User: The target is cytochrome c, with this sequence: MLAIAVALSLGAGGRTPAAPSPRDRALLERGRMLVAYGSCNDCHTPGWRESDAFPAARWMTGTAIGFRGPWGTIYPTNVRLRFQQSTESDWLHEIATRAGHPPMKWTDLRALGLDDRRAIYRFIRSLGPAGAPAPRDVPPGREPATPYYDVNPQPAG
The starting minibinder is: MKYEEILKEFITSNNKPVLKFFSRRAKFQFKIYGNGPSSRRSKKRVIIKRKKMKEIYKLLKAALV

Modelled complex:
């Protein structure tokens, strides 16, 4: 009792979560695969489009490159910070209820079964916080201060 | 780890909801990969990744038929 809780090196702030069960580990790996092959990094991980590989520690921190269209300019959020401020239940609720918000079409996530939606949350949550918040969205008709993708096709240059 | 081999595992499992999700995301990404400022940094890498995304989309679409 005492030595475990008071063992200073081990009792630093109750940061010792229960060891993940085999089921929990499988769910984390499932989430990792869903994020990797669901193209989440392509928008939410800076530099992904110009690089061949990033370790998972760098994933999902959001980006300051906007997506500009009729809705204005929106930014892929720092999901790792968002998930520090929201629960798995909040995530499941968002997927179930949010309209297809361009370019993040929440309806695409609704194709997934419930356990897979949980797996995505659990994996990203397990990465912990990193990075800074993405810029605030820019309303329609206002020029963003950042680079952006034009969701309406434009000449490449 | 090779993305095509892992995708083949998902295809073999015949998990249609997951394949549908992947297909929708790949289709969107393939359409926009060359459209933005990322092409200024390294057009060669972006072109390679767009071609890979197209191949992934084709594989997923075939598996869903």
């Amino acid at each position: 009792m005492l030595a475990i809780a008071v063992a200073l090196s081990l009792g630093a702030g109750g940061r010792t979560p229960a060891a993940p069960s085999p089921r929990d580990r499988a769910l984390l790996e499932r989430g990792r695969m869903l994020v990797a092959y669901g193209s989440c990094n392509d928008c939410h991980t800076p530099g992904w489009r110009e690089s061949d590989a990033f370790p998972a520690a760098r994933w999902m921190t959001g980006t300051a490159i906007g997506f500009r269209g009729p809705w204005g300019t929106i930014y892929p959020t720092n999901v790792r910070l968002r998930f520090q401020q929201s629960t798995e239940s909040d995530w499941l609720h968002e997927i179930a209820t949010r309209a297809g918000h361009p370019p993040m079409k929440w309806t695409d996530l609704r194709a997934l079964g419930l356990d897979d939606r949980r797996a995505i949350y659990r994996f990203i949550r397990s990465l912990g916080p990193a990075g800074a918040p993405a810029p605030r969205d820019v309303p329609p008709g206002r020029e963003p201060a950042t680079p952006y993708y034009d969701v309406n096709p434009q000449p490449a240059g | 780890m090779k993305y095509e081999e892992i995708l083949k595992e998902f295809i073999t499992s015949n998990n249609k909801p997951v394949l549908k999700f992947f297909s929708r995301r790949a289709k969107f990404q393939f359409k926009i990969y060359g459209n933005g400022p990322s092409s200024r940094r390294s057009k060669k890498r972006v072109i390679i990744k767009r071609k890979k995304m197209k191949e992934i989309y084709k594989l997923l679409k075939a598996a869903l038929v």

Model: All structures and binding effects described here come from computed predictions, not from measurements.

User: What happens with L7F in the binder's first helix and R45F in its third?

Model: The design is predicted to bind better, and both mutations stay. Leu7 only grazes target Tyr37, whereas Phe7 rests against it. Arg45 lies against target Glu50, and Phe45 extends that contact to Ser51 and Asp52. Broader aromatic packing may help, though neither mutation can take the credit alone.

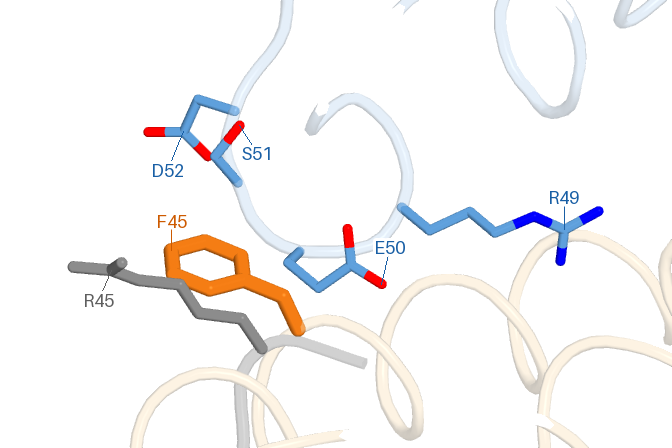
R45F beside target Arg49, Glu50, Ser51 and Asp52, with the old side chain gray, the new one orange and target residues blue. The close-ups each come from a single predicted structure, whose polar contacts are dashed; only those that persist from model to model count as bonds in the text.

User: What about I32F, in the second helix?

Model: Predicted binding is much worse than for the best design so far. Ile32 nestles against target Arg49, Phe67 and Val151. With phenylalanine, no reliable binding arrangement emerges, perhaps because the rigid ring is too bulky there.

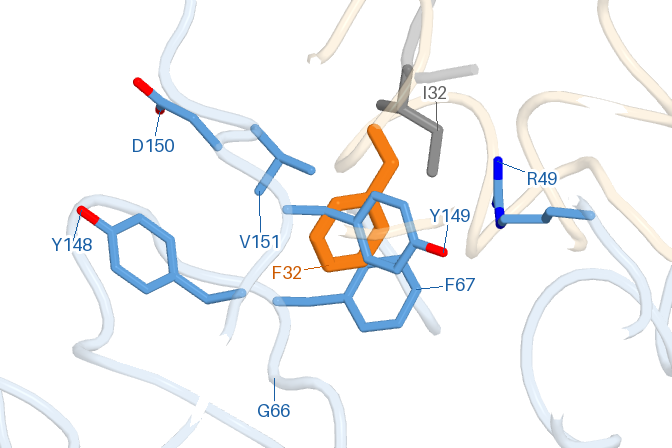
I32F overlaid on the earlier pose, near target Arg49, Phe67 and Val151.

User: And V46I, in the third helix?

Model: It is predicted to bind much worse, with no dependable pose. Val46 only brushes target Arg49, which does not explain why one extra carbon costs so much.

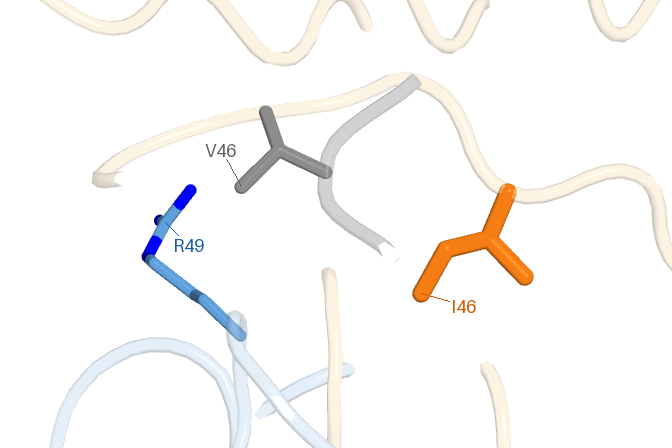
V46I overlaid on the earlier pose, near target Arg49.

User: How do F21L and R24K fare in the second helix?

Model: Together they are predicted to bind much worse, leaving the binder's placement uncertain. Phe21 covers target Gly38, Asp108, Leu109 and Leu112, and Arg24 leans on Asp108. Leucine may fill that largely hydrophobic patch less well, but the two effects cannot be separated.

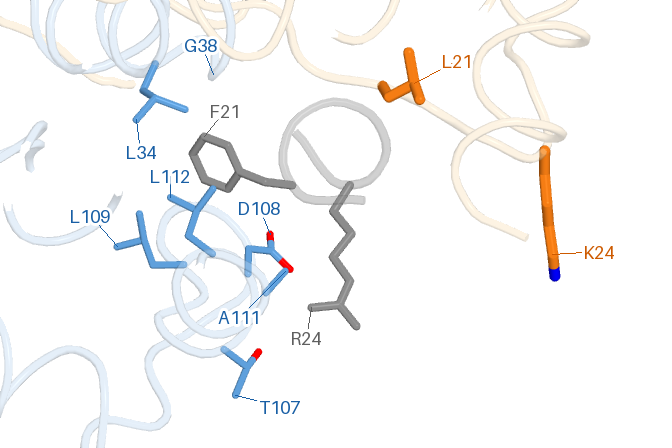
F21L and R24K overlaid on the earlier pose, near target Gly38, Asp108, Leu109 and Leu112.

User: What about Y3S, I32V and the loop mutation G36M?

Model: This design is predicted to bind much worse and has no trustworthy pose. Serine removes a ring that meets target Tyr37, and valine shortens the side chain facing target Arg49, Phe67 and Val151. Methionine adds bulk where glycine skims target Tyr148 and Tyr149. Any of these could contribute.

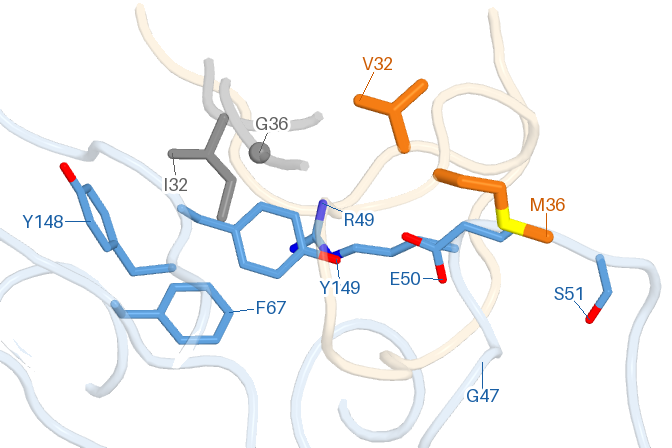
I32V and G36M overlaid on the earlier pose, near target Arg49, Phe67, Tyr148 and Tyr149.

User: And R24Y, F28Y and N35H together?

Model: The prediction is much worse binding, without a settled arrangement. Arg24 contacts target Asp108, Phe28 sits against target Pro103, and Asn35 in the loop hydrogen-bonds to the backbone of target Asp150. The mutations remove a charge, add a hydroxyl and replace an amide, so the cause is unclear.

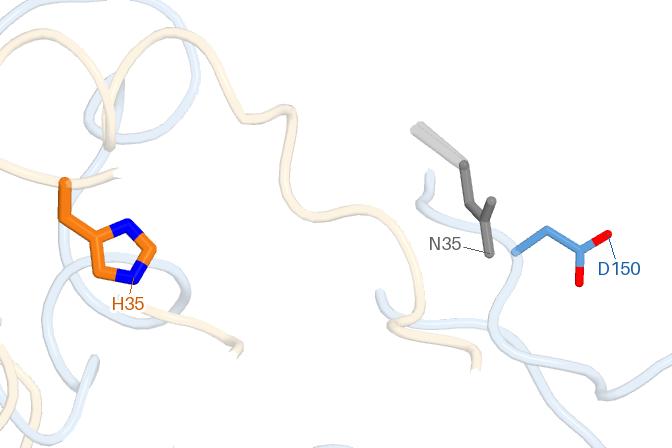
N35H overlaid on the earlier pose, near target Asp150.

User: What does I6P do in the first helix?

Model: It is predicted to bind much worse, and no convincing complex forms. Ile6 rests on target Tyr37. Proline lacks the backbone NH for helical hydrogen bonding, so it may distort the helix.

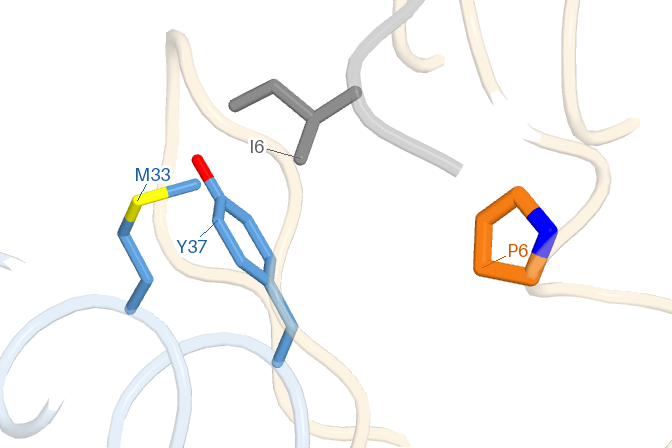
I6P overlaid on the earlier pose, near target Met33 and Tyr37.

User: How about I6L, F10Q and F21H?

Model: The trio is predicted to bind much worse, with the pose unresolved. Leucine reshapes the side chain touching target Tyr37. Phe10 meets target Met33 and Phe21 meets target Leu109 and Leu112, so more polar replacements plausibly suit those greasy surfaces poorly.

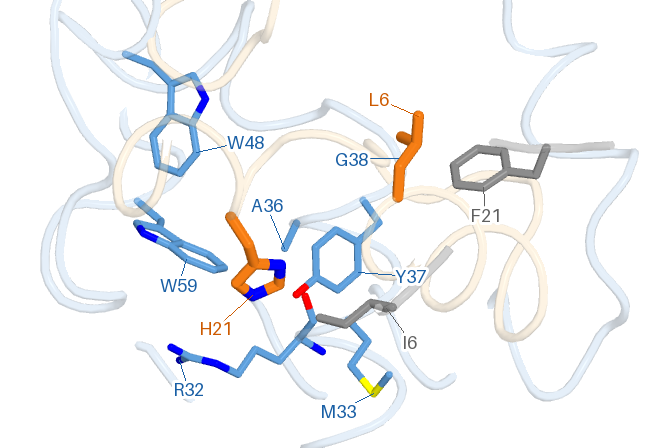
F21H and I6L overlaid on the earlier pose, with target residues including Met33, Tyr37 and Gly38.

User: What about I6M with V18I, in the second helix?

Model: The pair is predicted to bind much worse. Met6 leaves target Tyr37 for Glu29, Arg30 and Met33. Val18 sits against target Leu34, while Ile18 merely skims Arg30, Ala111 and Asp116. Binder Lys2 gains a salt bridge to target Glu29, but Phe21 loses target Asp108. The new contacts seem a poor trade for the old ones.

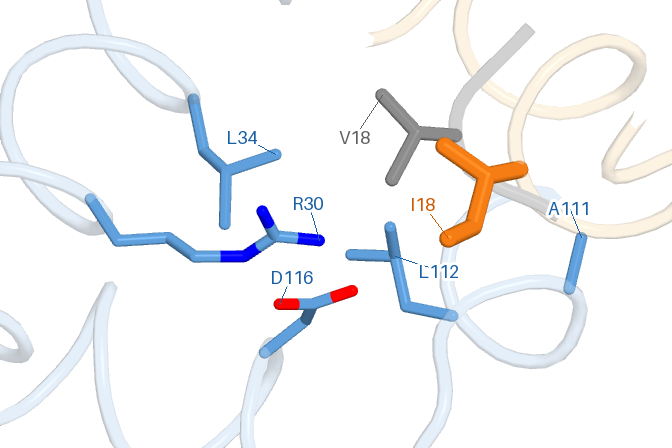
V18I near target Arg30, Leu34, Ala111 and Asp116.

User: And N35H with K49T, in the third helix?

Model: Much worse binding is predicted, and the binder cannot be placed reliably. Lys49 hydrogen-bonds to the backbone of target Trp48 and Ser51, which threonine is probably too short to reach. Histidine could also disturb the bonding to target Asp150.

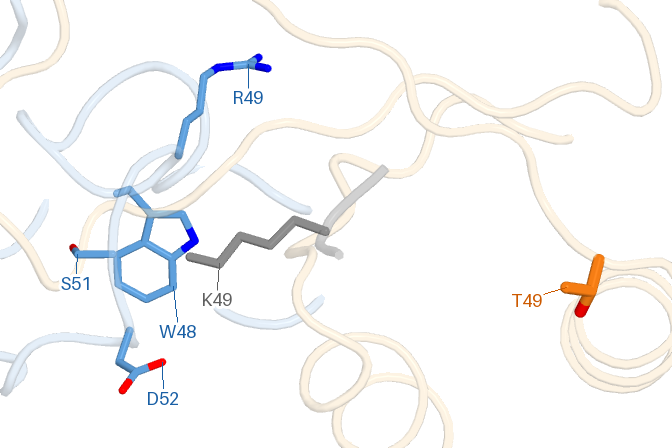
K49T overlaid on the earlier pose, near target Trp48, Arg49 and Ser51.

User: What happens with M53Y, in the third helix?

Model: This design is predicted to bind better and becomes the best design so far. Met53 hardly reaches target Ser39 and Asp42. Tyr53 lies against both and hydrogen-bonds to Asp42, while binder Gln29 gains a hydrogen bond to Ser39. A ring with a hydroxyl appears to suit this polar patch, despite lost packing elsewhere, including Lys20 against target Ala111.

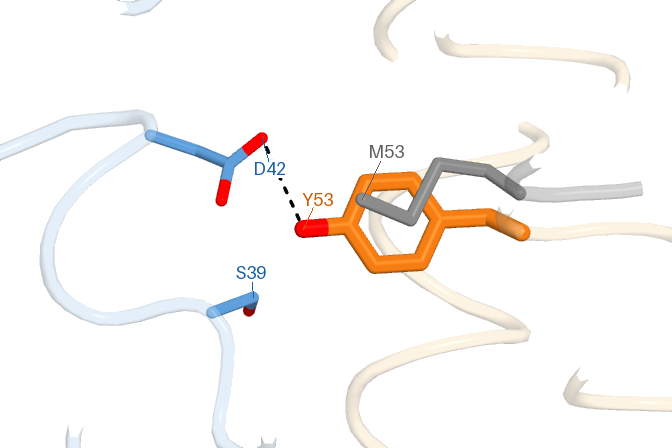
M53Y beside target Ser39 and Asp42.

User: And K20R, in the second helix?

Model: It is predicted to bind much worse, with no credible pose. Lys20 now only grazes target Ala111, and arginine keeps the charge, so the contacts offer no explanation.

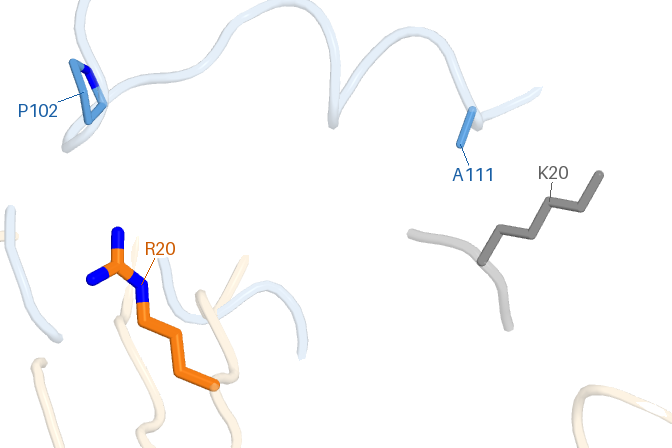
K20R overlaid on the earlier pose, near target Pro102 and Ala111.

User: What about R25K, in the same helix?

Model: Predicted binding is much worse, and the arrangement becomes uncertain. Arg25 forms a salt bridge with target Asp108 and hydrogen-bonds to Ser39 and the Gly38 backbone. Lysine keeps the charge but may not span this network in the same pose.

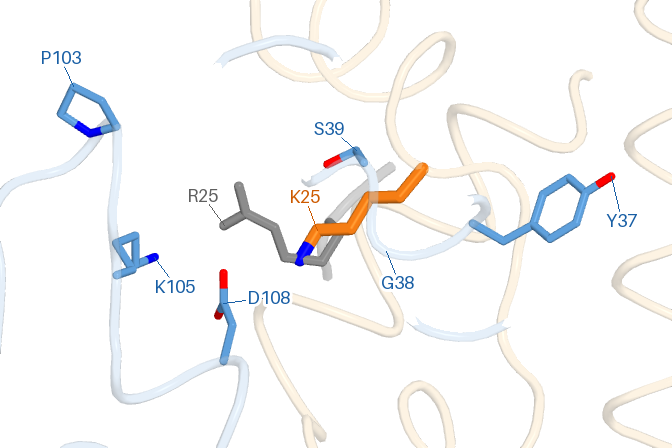
R25K overlaid on the earlier pose, near target Gly38, Ser39 and Asp108.

User: How do F28D and K31Y fare, also in the second helix?

Model: They are predicted to bind much worse, without a well-defined complex. Phe28 rests on target Pro102 and Pro103, while Lys31 has no lasting contact. A small, charged aspartate is likely a poor partner for proline rings, though it is not tested alone.

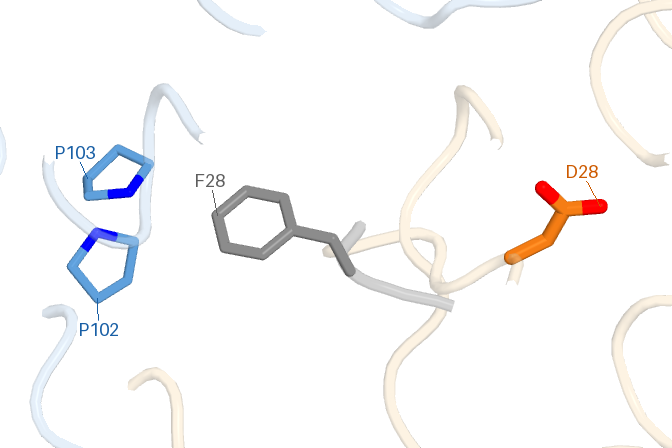
F28D overlaid on the earlier pose, near target Pro102 and Pro103.

User: What about K31Y with I32Q and I47E?

Model: This combination is predicted to bind better, and all three mutations carry forward. Gln32 swaps isoleucine's contact with target Val151 for a hydrogen bond to the Asn152 backbone. Tyr31 brushes target Asn152 and Gln154, and position 47 in the third helix has no persistent contact before or after. Binder Asn35 also gains a hydrogen bond to Asn152, and Phe28 reaches Gln154. Polar pairing along this target loop may explain the gain, but no mutation is isolated.

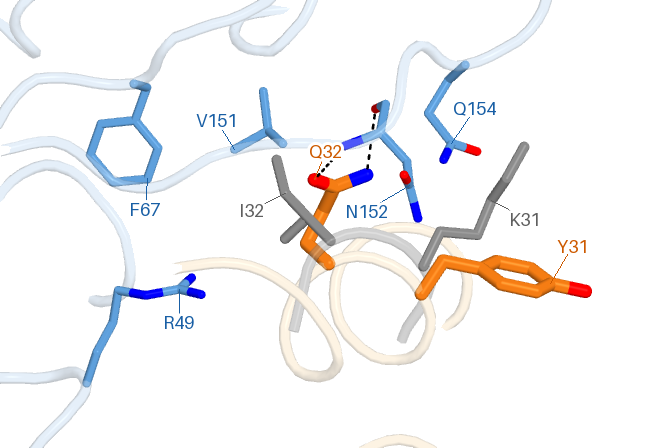
I32Q and K31Y near target Val151, Asn152 and Gln154.

User: And F28E, F45I and Y53K?

Model: The design is predicted to bind much worse, in a shifted pose. Glu28 leaves target Pro103 and Gln154 for a salt bridge with Lys105, but sits near the like-charged Asp108. Ile45 keeps target Glu50 and loses Ser51 and Asp52. Lys53 hydrogen-bonds to target Ser39 and forms a salt bridge with Asp42, while binder Arg25 and Gln29 lose their bonds to Ser39. The new charge pairs apparently cannot make up for the missing rings.

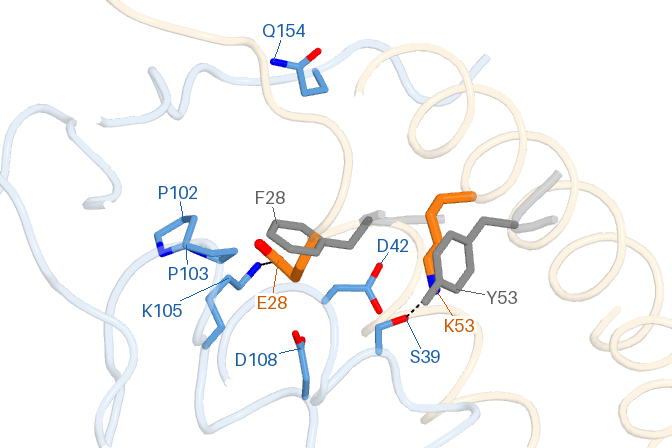
F28E and Y53K near target Ser39, Asp42, Pro103, Lys105 and Asp108.

User: What happens with I6E and R25K?

Model: The pair is predicted to bind about as well as the best design so far, and is not kept. Glu6 retains isoleucine's contact with target Tyr37 and adds a hydrogen bond to it. Lys25 keeps the salt bridge to target Asp108 but loses the hydrogen bonds to Gly38 and Ser39. The pose shifts, moving binder Val18 from target Leu34 to Leu112 and Asp116. Glu6 or the intervening mutations may offset the cost seen with R25K alone.

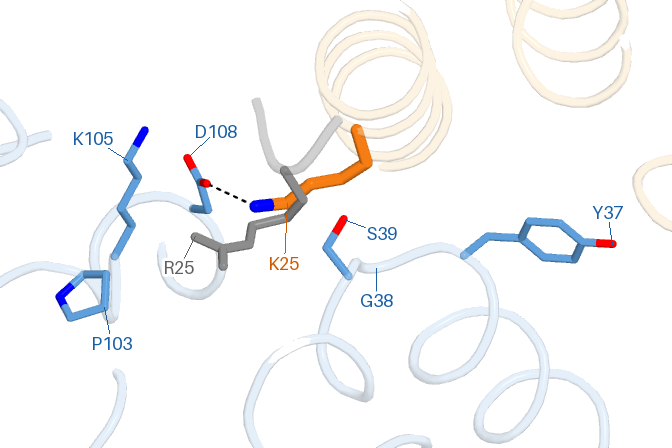
R25K near target Gly38, Ser39 and Asp108.

User: How about G36W and P37V in the binder's loop?

Model: Predicted binding is about the same, so neither is retained. Gly36 just grazes target Asp150, whereas Trp36 lies against Arg49, Glu50 and Tyr149. Pro37 touches target Tyr149, and Val37 meets Asp150 instead. Binder Asn35 loses its hydrogen bond to target Asn152, which may cancel the added packing.

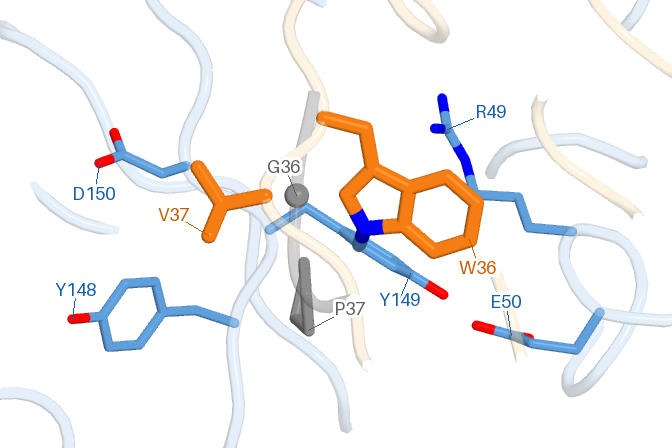
G36W and P37V near target Arg49, Glu50, Tyr149 and Asp150.

User: And M1Q, at the binder's N-terminus?

Model: Binding is predicted to be essentially unchanged, and the mutation is left out. Neither side chain stays in touch with the target. Binder Phe28 loses target Gln154 and Lys49 loses its packing against target Trp48, with little apparent cost.

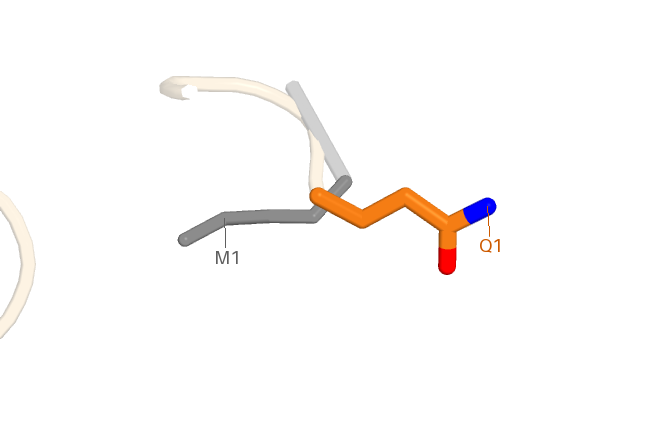
M1Q, with no target residue close enough to draw.

User: Which design is best overall?

Model: The one carrying L7F, K31Y, I32Q, R45F, I47E and M53Y is predicted to bind much better than the start, with a confidently modelled interface. Its sequence is: MKYEEIFKEFITSNNKPVLKFFSRRAKFQFYQYGNGPSSRRSKKFVEIKRKKYKEIYKLLKAALV

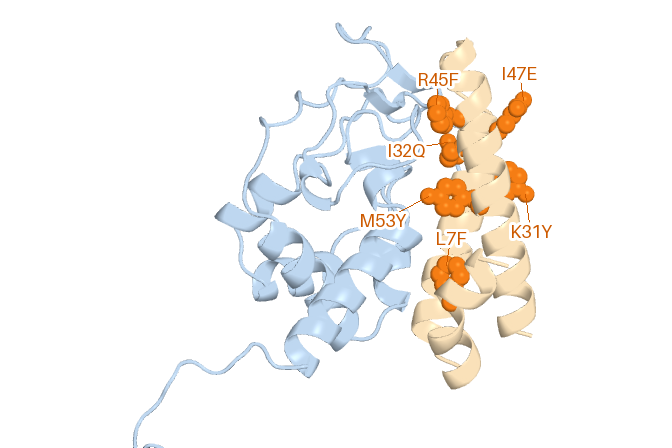
The final complex, with the target pale blue, the binder pale orange and side chains that differ from the start as orange spheres.

User: What does this target want from a binder?

Model: The predictions favor hydrophobic and aromatic cover for the target's helices. Binder Ile6 and Phe7 meet target Tyr37, Val18 meets Leu34, and Phe21 and Phe22 together cover Met33, Leu34, Tyr37, Gly38, Leu109 and Leu112. On the target's loops, they favor Phe28 against Pro103 and Phe45 across Glu50 to Asp52.

Polar sites appear to want hydrogen-bond donors with the right reach. Binder Arg25 links target Gly38, Ser39 and Asp108, while Gln29, Tyr33 and Tyr53 engage Ser39 or Asp42. Gln32 and Asn35 bond to target Asn152, and Lys49 reaches the backbone of Trp48 and Ser51. Among the retained mutations, only M53Y shows its predicted benefit alone.

The predictions argue against proline at binder position 6, phenylalanine at 32, and even the conservative V46I and K20R, while lysine at 25 is tolerated only alongside other changes. With less certainty, since the mutations come in groups, they also discourage replacing Phe21, placing an acid at 28 or histidine at 35, and trading aromatic packing for salt bridges.